# Mutating a minibinder against a nuclear transport factor 2 family protein

The target was a nuclear transport factor 2 family protein from an unclassified Aeromicrobium.

Target sequence: MTFSIRGEPLVSPVERRVPAIPYSDSQRRSGASDDALAECPPPDLLAVVEAKRMTNPRLEVLDRYMEGFRRSDHELVLSCLTDDVVWHVHGVRTTRGKEEFDTEIENADFEGSPELTVDRTFEVGDVFILTGTGVGHHKQAGRFAFVYSDLFTFRGDLIAEVESYVVPVG

Starting binder sequence: RLSIWGIIFLKDTLIKAGYDPDDIDIVIDIIDEYGLAENLDSEELEELAKELLEEVKRERERRQ

All structures and binding outcomes described here are computational predictions, and none was measured.

## I8→V and F9→M

The variant combining I8→V and F9→M in helix 1 was a far poorer predicted binder than the starting sequence, which remained the working design. I8 had rested against target V92, F144 and V166, and F9 against target H138, A141 and F144. The variant could not be placed reliably on the target. Shortening one side chain and removing the other's ring may have left this largely hydrophobic surface poorly covered.

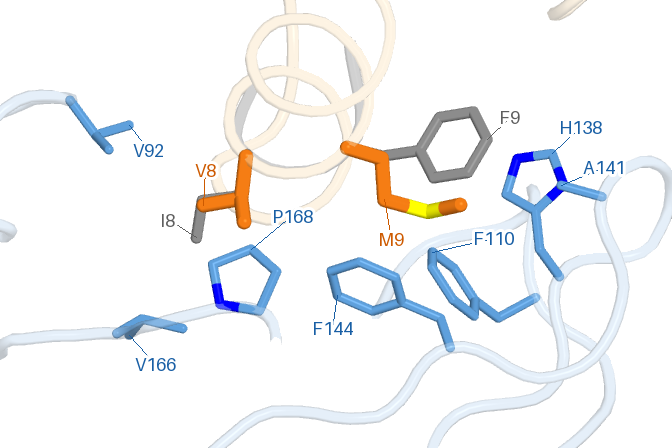
Binder I8→V and F9→M near target V92, H138, F144 and V166, with old side chains gray, new ones orange and target residues blue. Here and below, any dashes link polar atoms that lie close in one sampled model; the description keeps to bonds found in a majority of the models.

## G6→N and S42→Y

With G6→N and S42→Y, predicted binding was reduced, and neither mutation was kept. G6 in helix 1 had only grazed target D109, while S42 in helix 3 had hydrogen-bonded to target H138. Both replacements added bulk, so crowding was plausible, but the modelled complex was too uncertain to show it.

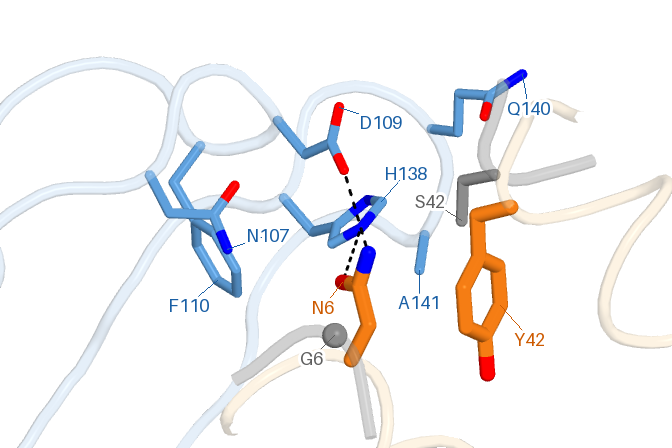
Binder G6→N and S42→Y with target N107, D109, H138 and Q140.

## W5→Y and D12→A

Introducing W5→Y and D12→A into helix 1 gave a variant that ranked far lower and was discarded. W5 had contacted target N107, F110, F144, F146 and V166, and D12 had lain against target F144 and P168. No dependable binding arrangement emerged. Tyrosine's hydroxyl may have suited the nonpolar surroundings badly, or alanine may have been too short to replace aspartate.

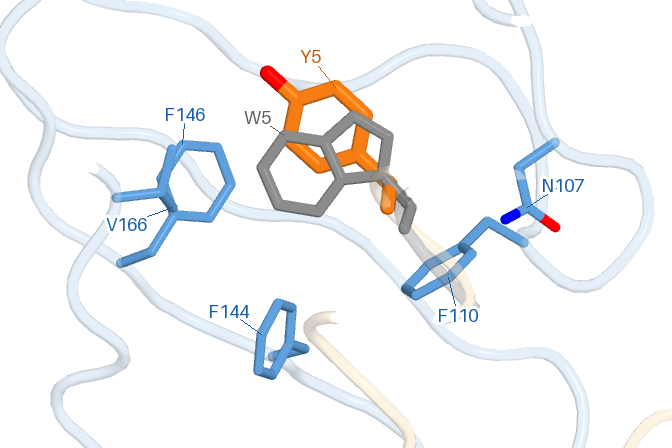
Binder W5→Y among target N107, F110, F144, F146 and V166.

## L2→D and F9→M

The pair L2→D and F9→M greatly reduced predicted binding, leaving the working design unaltered. L2, in the opening loop, had made a backbone hydrogen bond to target R93, but the variant's own contacts could not be established. A second setback involving F9→M suggested that the ring mattered beside target H138 and F144, although that mutation was never tested alone.

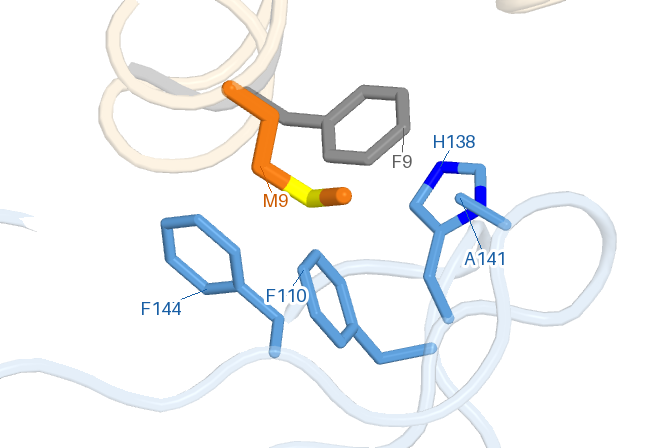
Binder F9→M beside target F110, H138, A141 and F144.

## K11→P and S42→A

A variant carrying K11→P and S42→A ranked far lower and was set aside. K11 had hydrogen-bonded to the backbone of target G91, and S42 to target H138. Neither new side chain could supply such a bond, and the binder's position became uncertain. Proline also lacks the amide hydrogen that a helix needs, making distortion of helix 1 a likely explanation.

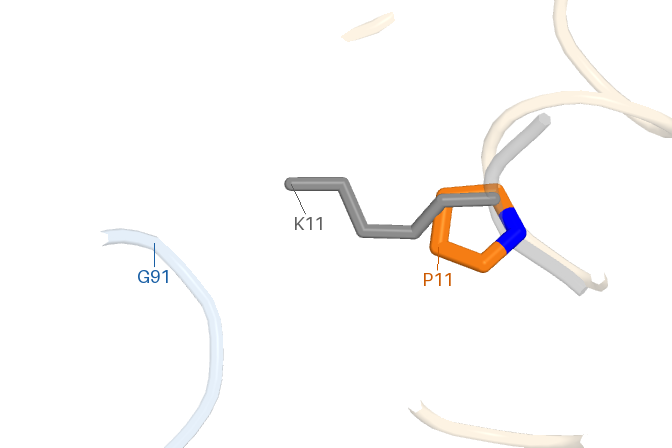
Binder K11→P near target G91, with the variant laid onto the earlier design's pose.

## W5→M and L45→K

Together, W5→M and L45→K made a better predicted binder, which became the working design. M5 preserved the tryptophan's contacts with target N107, F110, F144 and F146, giving up only V166. In helix 3, L45 had made no consistent contact, whereas K45 formed a salt bridge with target D109. Flexible, nonpolar methionine apparently suited the aromatic patch while lysine added a complementary charge, but their contributions could not be separated.

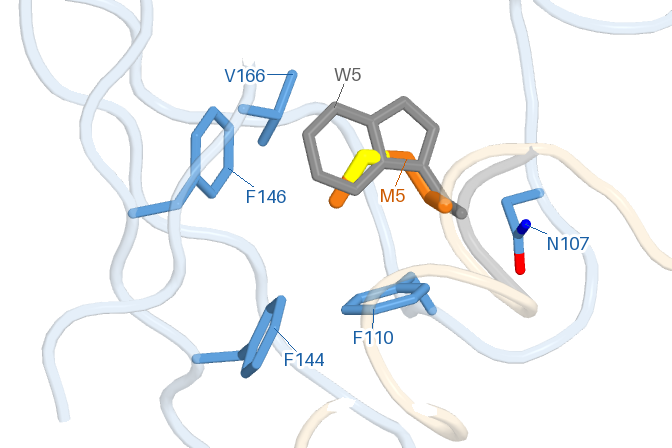
Binder W5→M among target N107, F110, F144, F146 and V166.

## I8→M and S42→Q

Predicted binding was sharply reduced by I8→M with S42→Q, and both were dropped. I8 had nestled among target V92, F144, V166 and P168, and S42 had bonded to target H138. The variant yielded no trustworthy complex. Since valine and methionine had both appeared in much poorer variants, position 8 may have required isoleucine's particular shape, though each came with a second mutation.

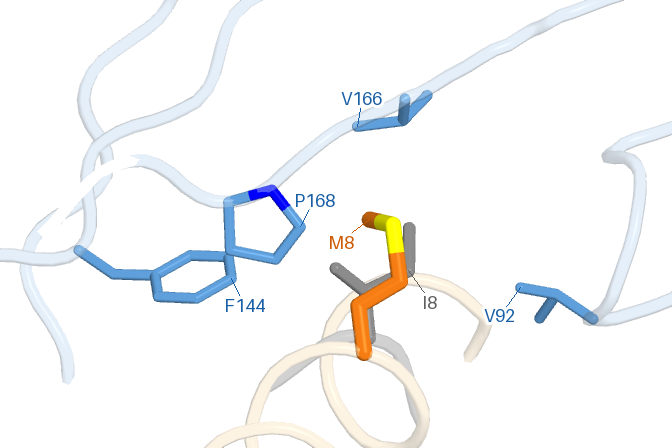
Binder I8→M with target V92, F144, V166 and P168.

## I4→K and S42→N

The combination of I4→K and S42→N ranked far below the working design and was not retained. I4 in helix 1 had contacted target W87, V89, V92, R93 and E104, with a backbone hydrogen bond to E104. The new contacts were unresolved, but burying a charged lysine among those nonpolar groups would probably have been costly. Asparagine may also have been too large for position 42.

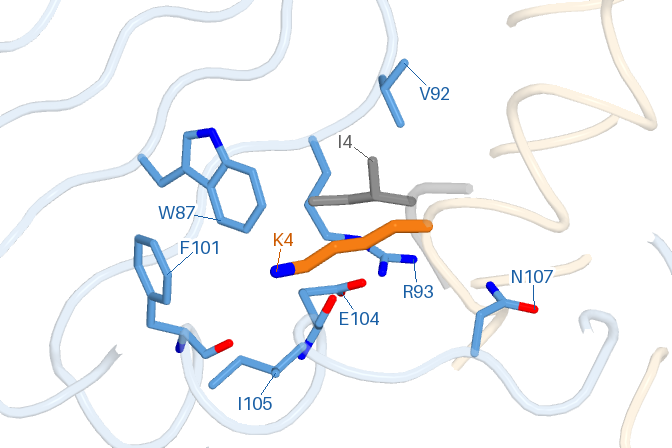
Binder I4→K near target W87, V92, R93 and E104, with the variant laid onto the earlier design's pose.

## G6→S and S42→A

When G6→S was paired with S42→A, predicted binding improved, and this variant became the working design. Where glycine had merely brushed target N107 and D109, S6 hydrogen-bonded to both. A42 gave up the bond to target H138 and settled against target D109. Binder E43 and K45 also gained packing against target Q140 and D109, respectively.

The small hydroxyl at position 6 plausibly suited its polar neighbours, although either mutation could have contributed. Because alanine was tolerated at position 42, proline became the likelier cause of the earlier K11→P and S42→A result.

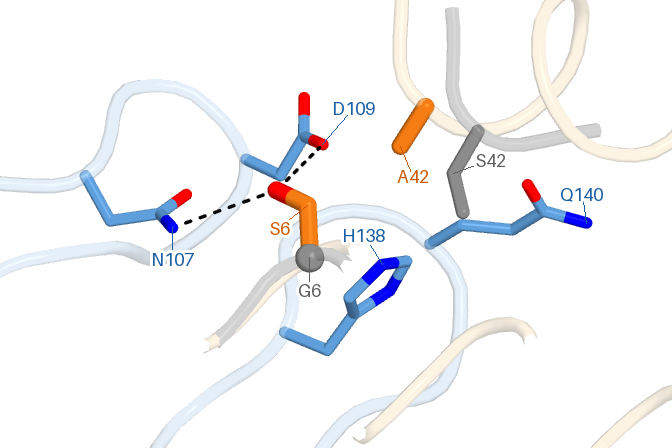
Binder G6→S and S42→A with target N107, D109, H138 and Q140.

## A42→S and E43→K

After A42→S and E43→K in helix 3, predicted binding was essentially unchanged, so the working design stood. S42 recovered the hydrogen bond to target H138 while still touching D109. K43 made a backbone hydrogen bond to target Q140 in place of the glutamate's packing, and binder K45 lost its packing against target D109. These exchanges may have been minor or may have cancelled out.

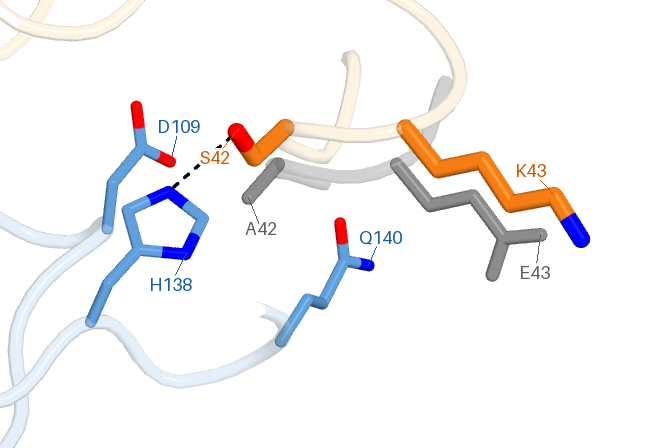
Binder A42→S and E43→K beside target D109, H138 and Q140.

## L2→M and E43→D

The variant with L2→M and E43→D ranked about level with the working design and was not adopted. M2 kept the hydrogen bond to target R93, as was reasonable for a bond made through the backbone. The shorter D43 still reached target Q140. Binder D12 lost contact with target F144, with no evident net cost.

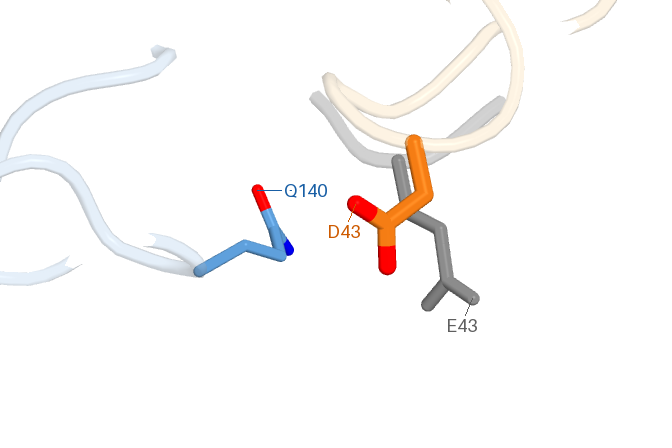
Binder E43→D beside target Q140.

## E46→I and R58→E

With E46→I and R58→E in helix 3, the variant ranked higher and took over as the working design. E46 had lacked a steady partner, but I46 lay against target Q140, and binder F9 gained contact with target F110. Position 58 made no lasting contact with either side chain. Isoleucine, which can cover the nonpolar part of a glutamine, offered the more direct explanation, although an effect of the charge reversal at position 58 could not be excluded.

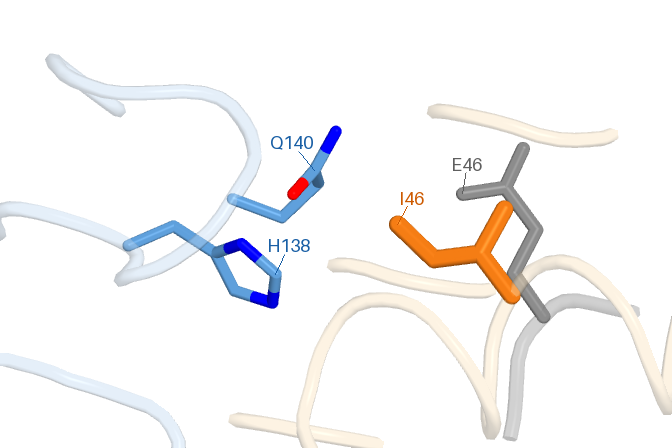
Binder E46→I near target H138 and Q140.

## D32→E and K50→L

The mutations D32→E and K50→L left predicted binding about the same and were not carried forward. In helix 2, E32 maintained the aspartate's salt bridge with target R93, suggesting that either length of acidic side chain would serve. Neither lysine nor leucine at position 50 in helix 3 consistently reached the target.

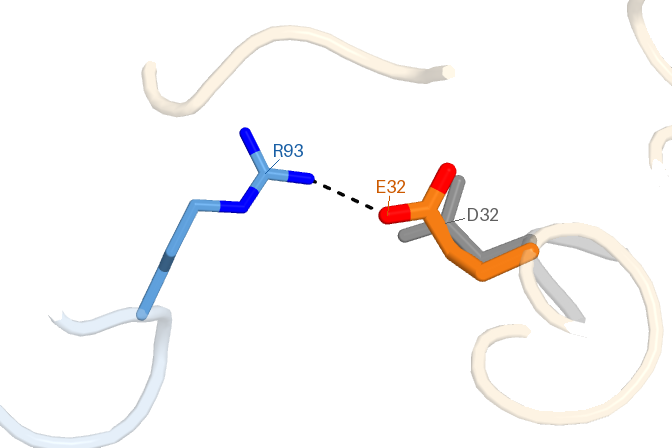
Binder D32→E beside target R93.

## L2→I and I46→L

A poorer predicted binder resulted from L2→I and I46→L, and the working design was retained. I2 preserved the backbone bond to target R93, but L46 no longer held against target Q140. Binder S3 lost a hydrogen bond to target N107, and binder F9 lost contact with target F110. A new backbone bond from binder E43 to target Q140 evidently did not compensate. As leucine and isoleucine are isomers, the result pointed to side-chain shape, most plausibly at position 46.

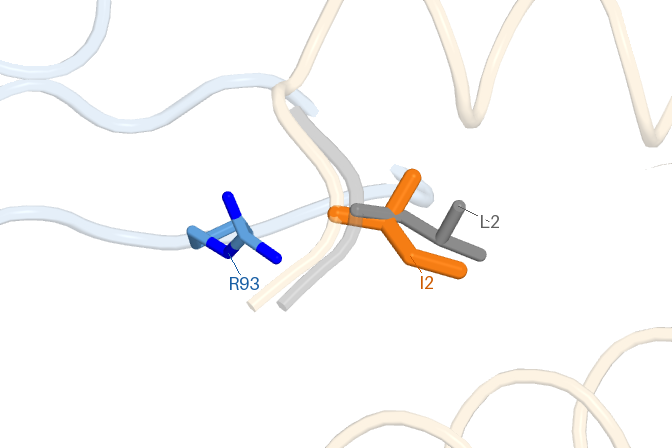
Binder L2→I beside target R93.

## R1→S and I46→E

Combining R1→S with I46→E reduced predicted binding, so neither was kept. Binder R1 had lain against target R93, despite their like charges, and formed a salt bridge with target E104. S1 made only a glancing contact with R93. Glutamate at position 46 gave up the packing against target Q140, and binder F9 again parted from target F110. Losses at either site could have accounted for the decline.

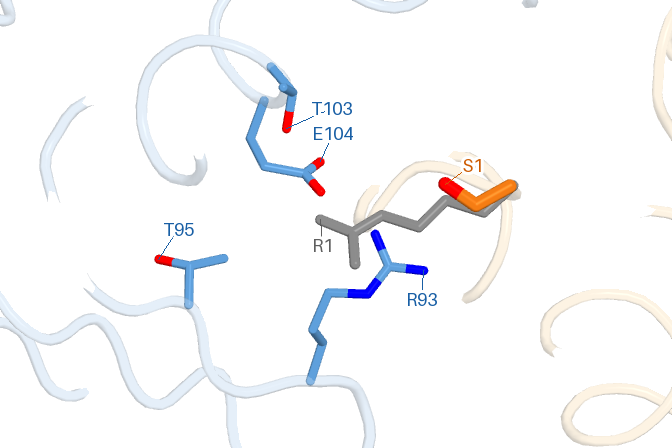
Binder R1→S with target R93, T95, T103 and E104.

## A17→E and K50→L

No appreciable change in predicted binding followed A17→E and K50→L, and the working design stayed as it was. Neither position 17 in helix 1 nor position 50 in helix 3 engaged the target steadily before or after mutation, which probably explained their tolerance of altered charge.

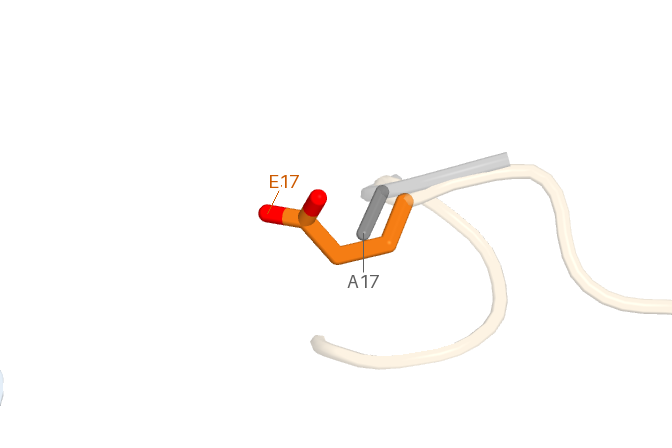
Binder A17→E, with no target residue close enough to be drawn.

## S6→N and I46→K

The variant bearing S6→N and I46→K was a far poorer predicted binder and was rejected. N6 still hydrogen-bonded to target N107 and D109. However, K46 did not maintain the contact with target Q140, and binder K45 lost its packing against target D109. Removing isoleucine probably contributed, and the larger asparagine may have fitted less comfortably, but the contacts did not fully explain so large a decline.

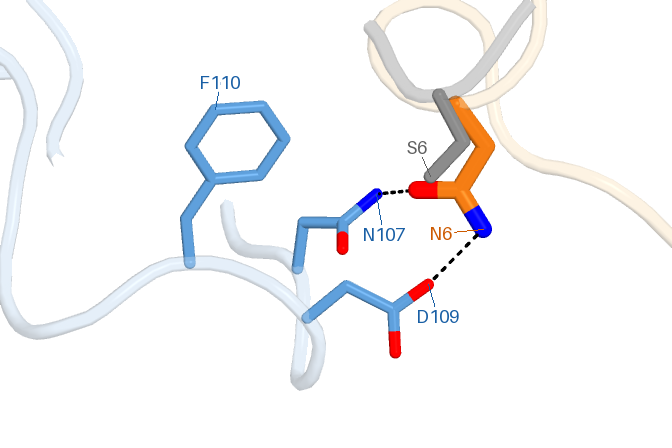
Binder S6→N near target N107, D109 and F110.

## The resulting design and what the target favors

The best design carried W5→M, G6→S, S42→A, L45→K, E46→I and R58→E. It ranked far higher than the starting design, and its interface was predicted with confidence.

Final binder sequence: RLSIMSIIFLKDTLIKAGYDPDDIDIVIDIIDEYGLAENLDAEEKIELAKELLEEVKEERERRQ

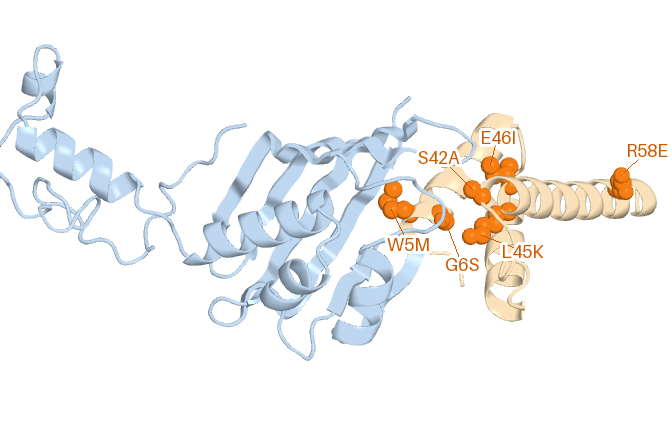
The whole final complex, with the target pale blue, the binder pale orange and side chains that differ from the start shown as orange spheres.

The predictions favored a hydrophobic face on helix 1 as the core of the interface. Binder I4 met target W87, V89 and V92, binder I7 and I8 also covered V92, and I8 extended to target F144, V166 and P168. Flexible M5 and aromatic F9 on the binder engaged the patch around target F110 and F144.

Around this core, the favored design supplied polar partners. Binder S3 and S6 hydrogen-bonded to target N107, with S6 also reaching D109, while binder K11 and K16 bonded to the target backbone at G91 and G170. Binder R1, an acidic residue at position 32 and K45 complemented the charges of target E104, R93 and D109, respectively. Helix 3 fared best with a small residue, alanine or serine, at position 42 and with isoleucine at position 46 against target Q140. Binder positions 17, 43 and 50 tolerated the replacements tried.

Because mutations came in pairs, the cautions about individual binder positions remain inferences. The predictions favored avoiding a charge at position 4, tyrosine at 5, asparagine at 6, reshaped side chains at 8 and 9, proline within helix 1, larger residues at 42, and leucine or a charged residue at 46.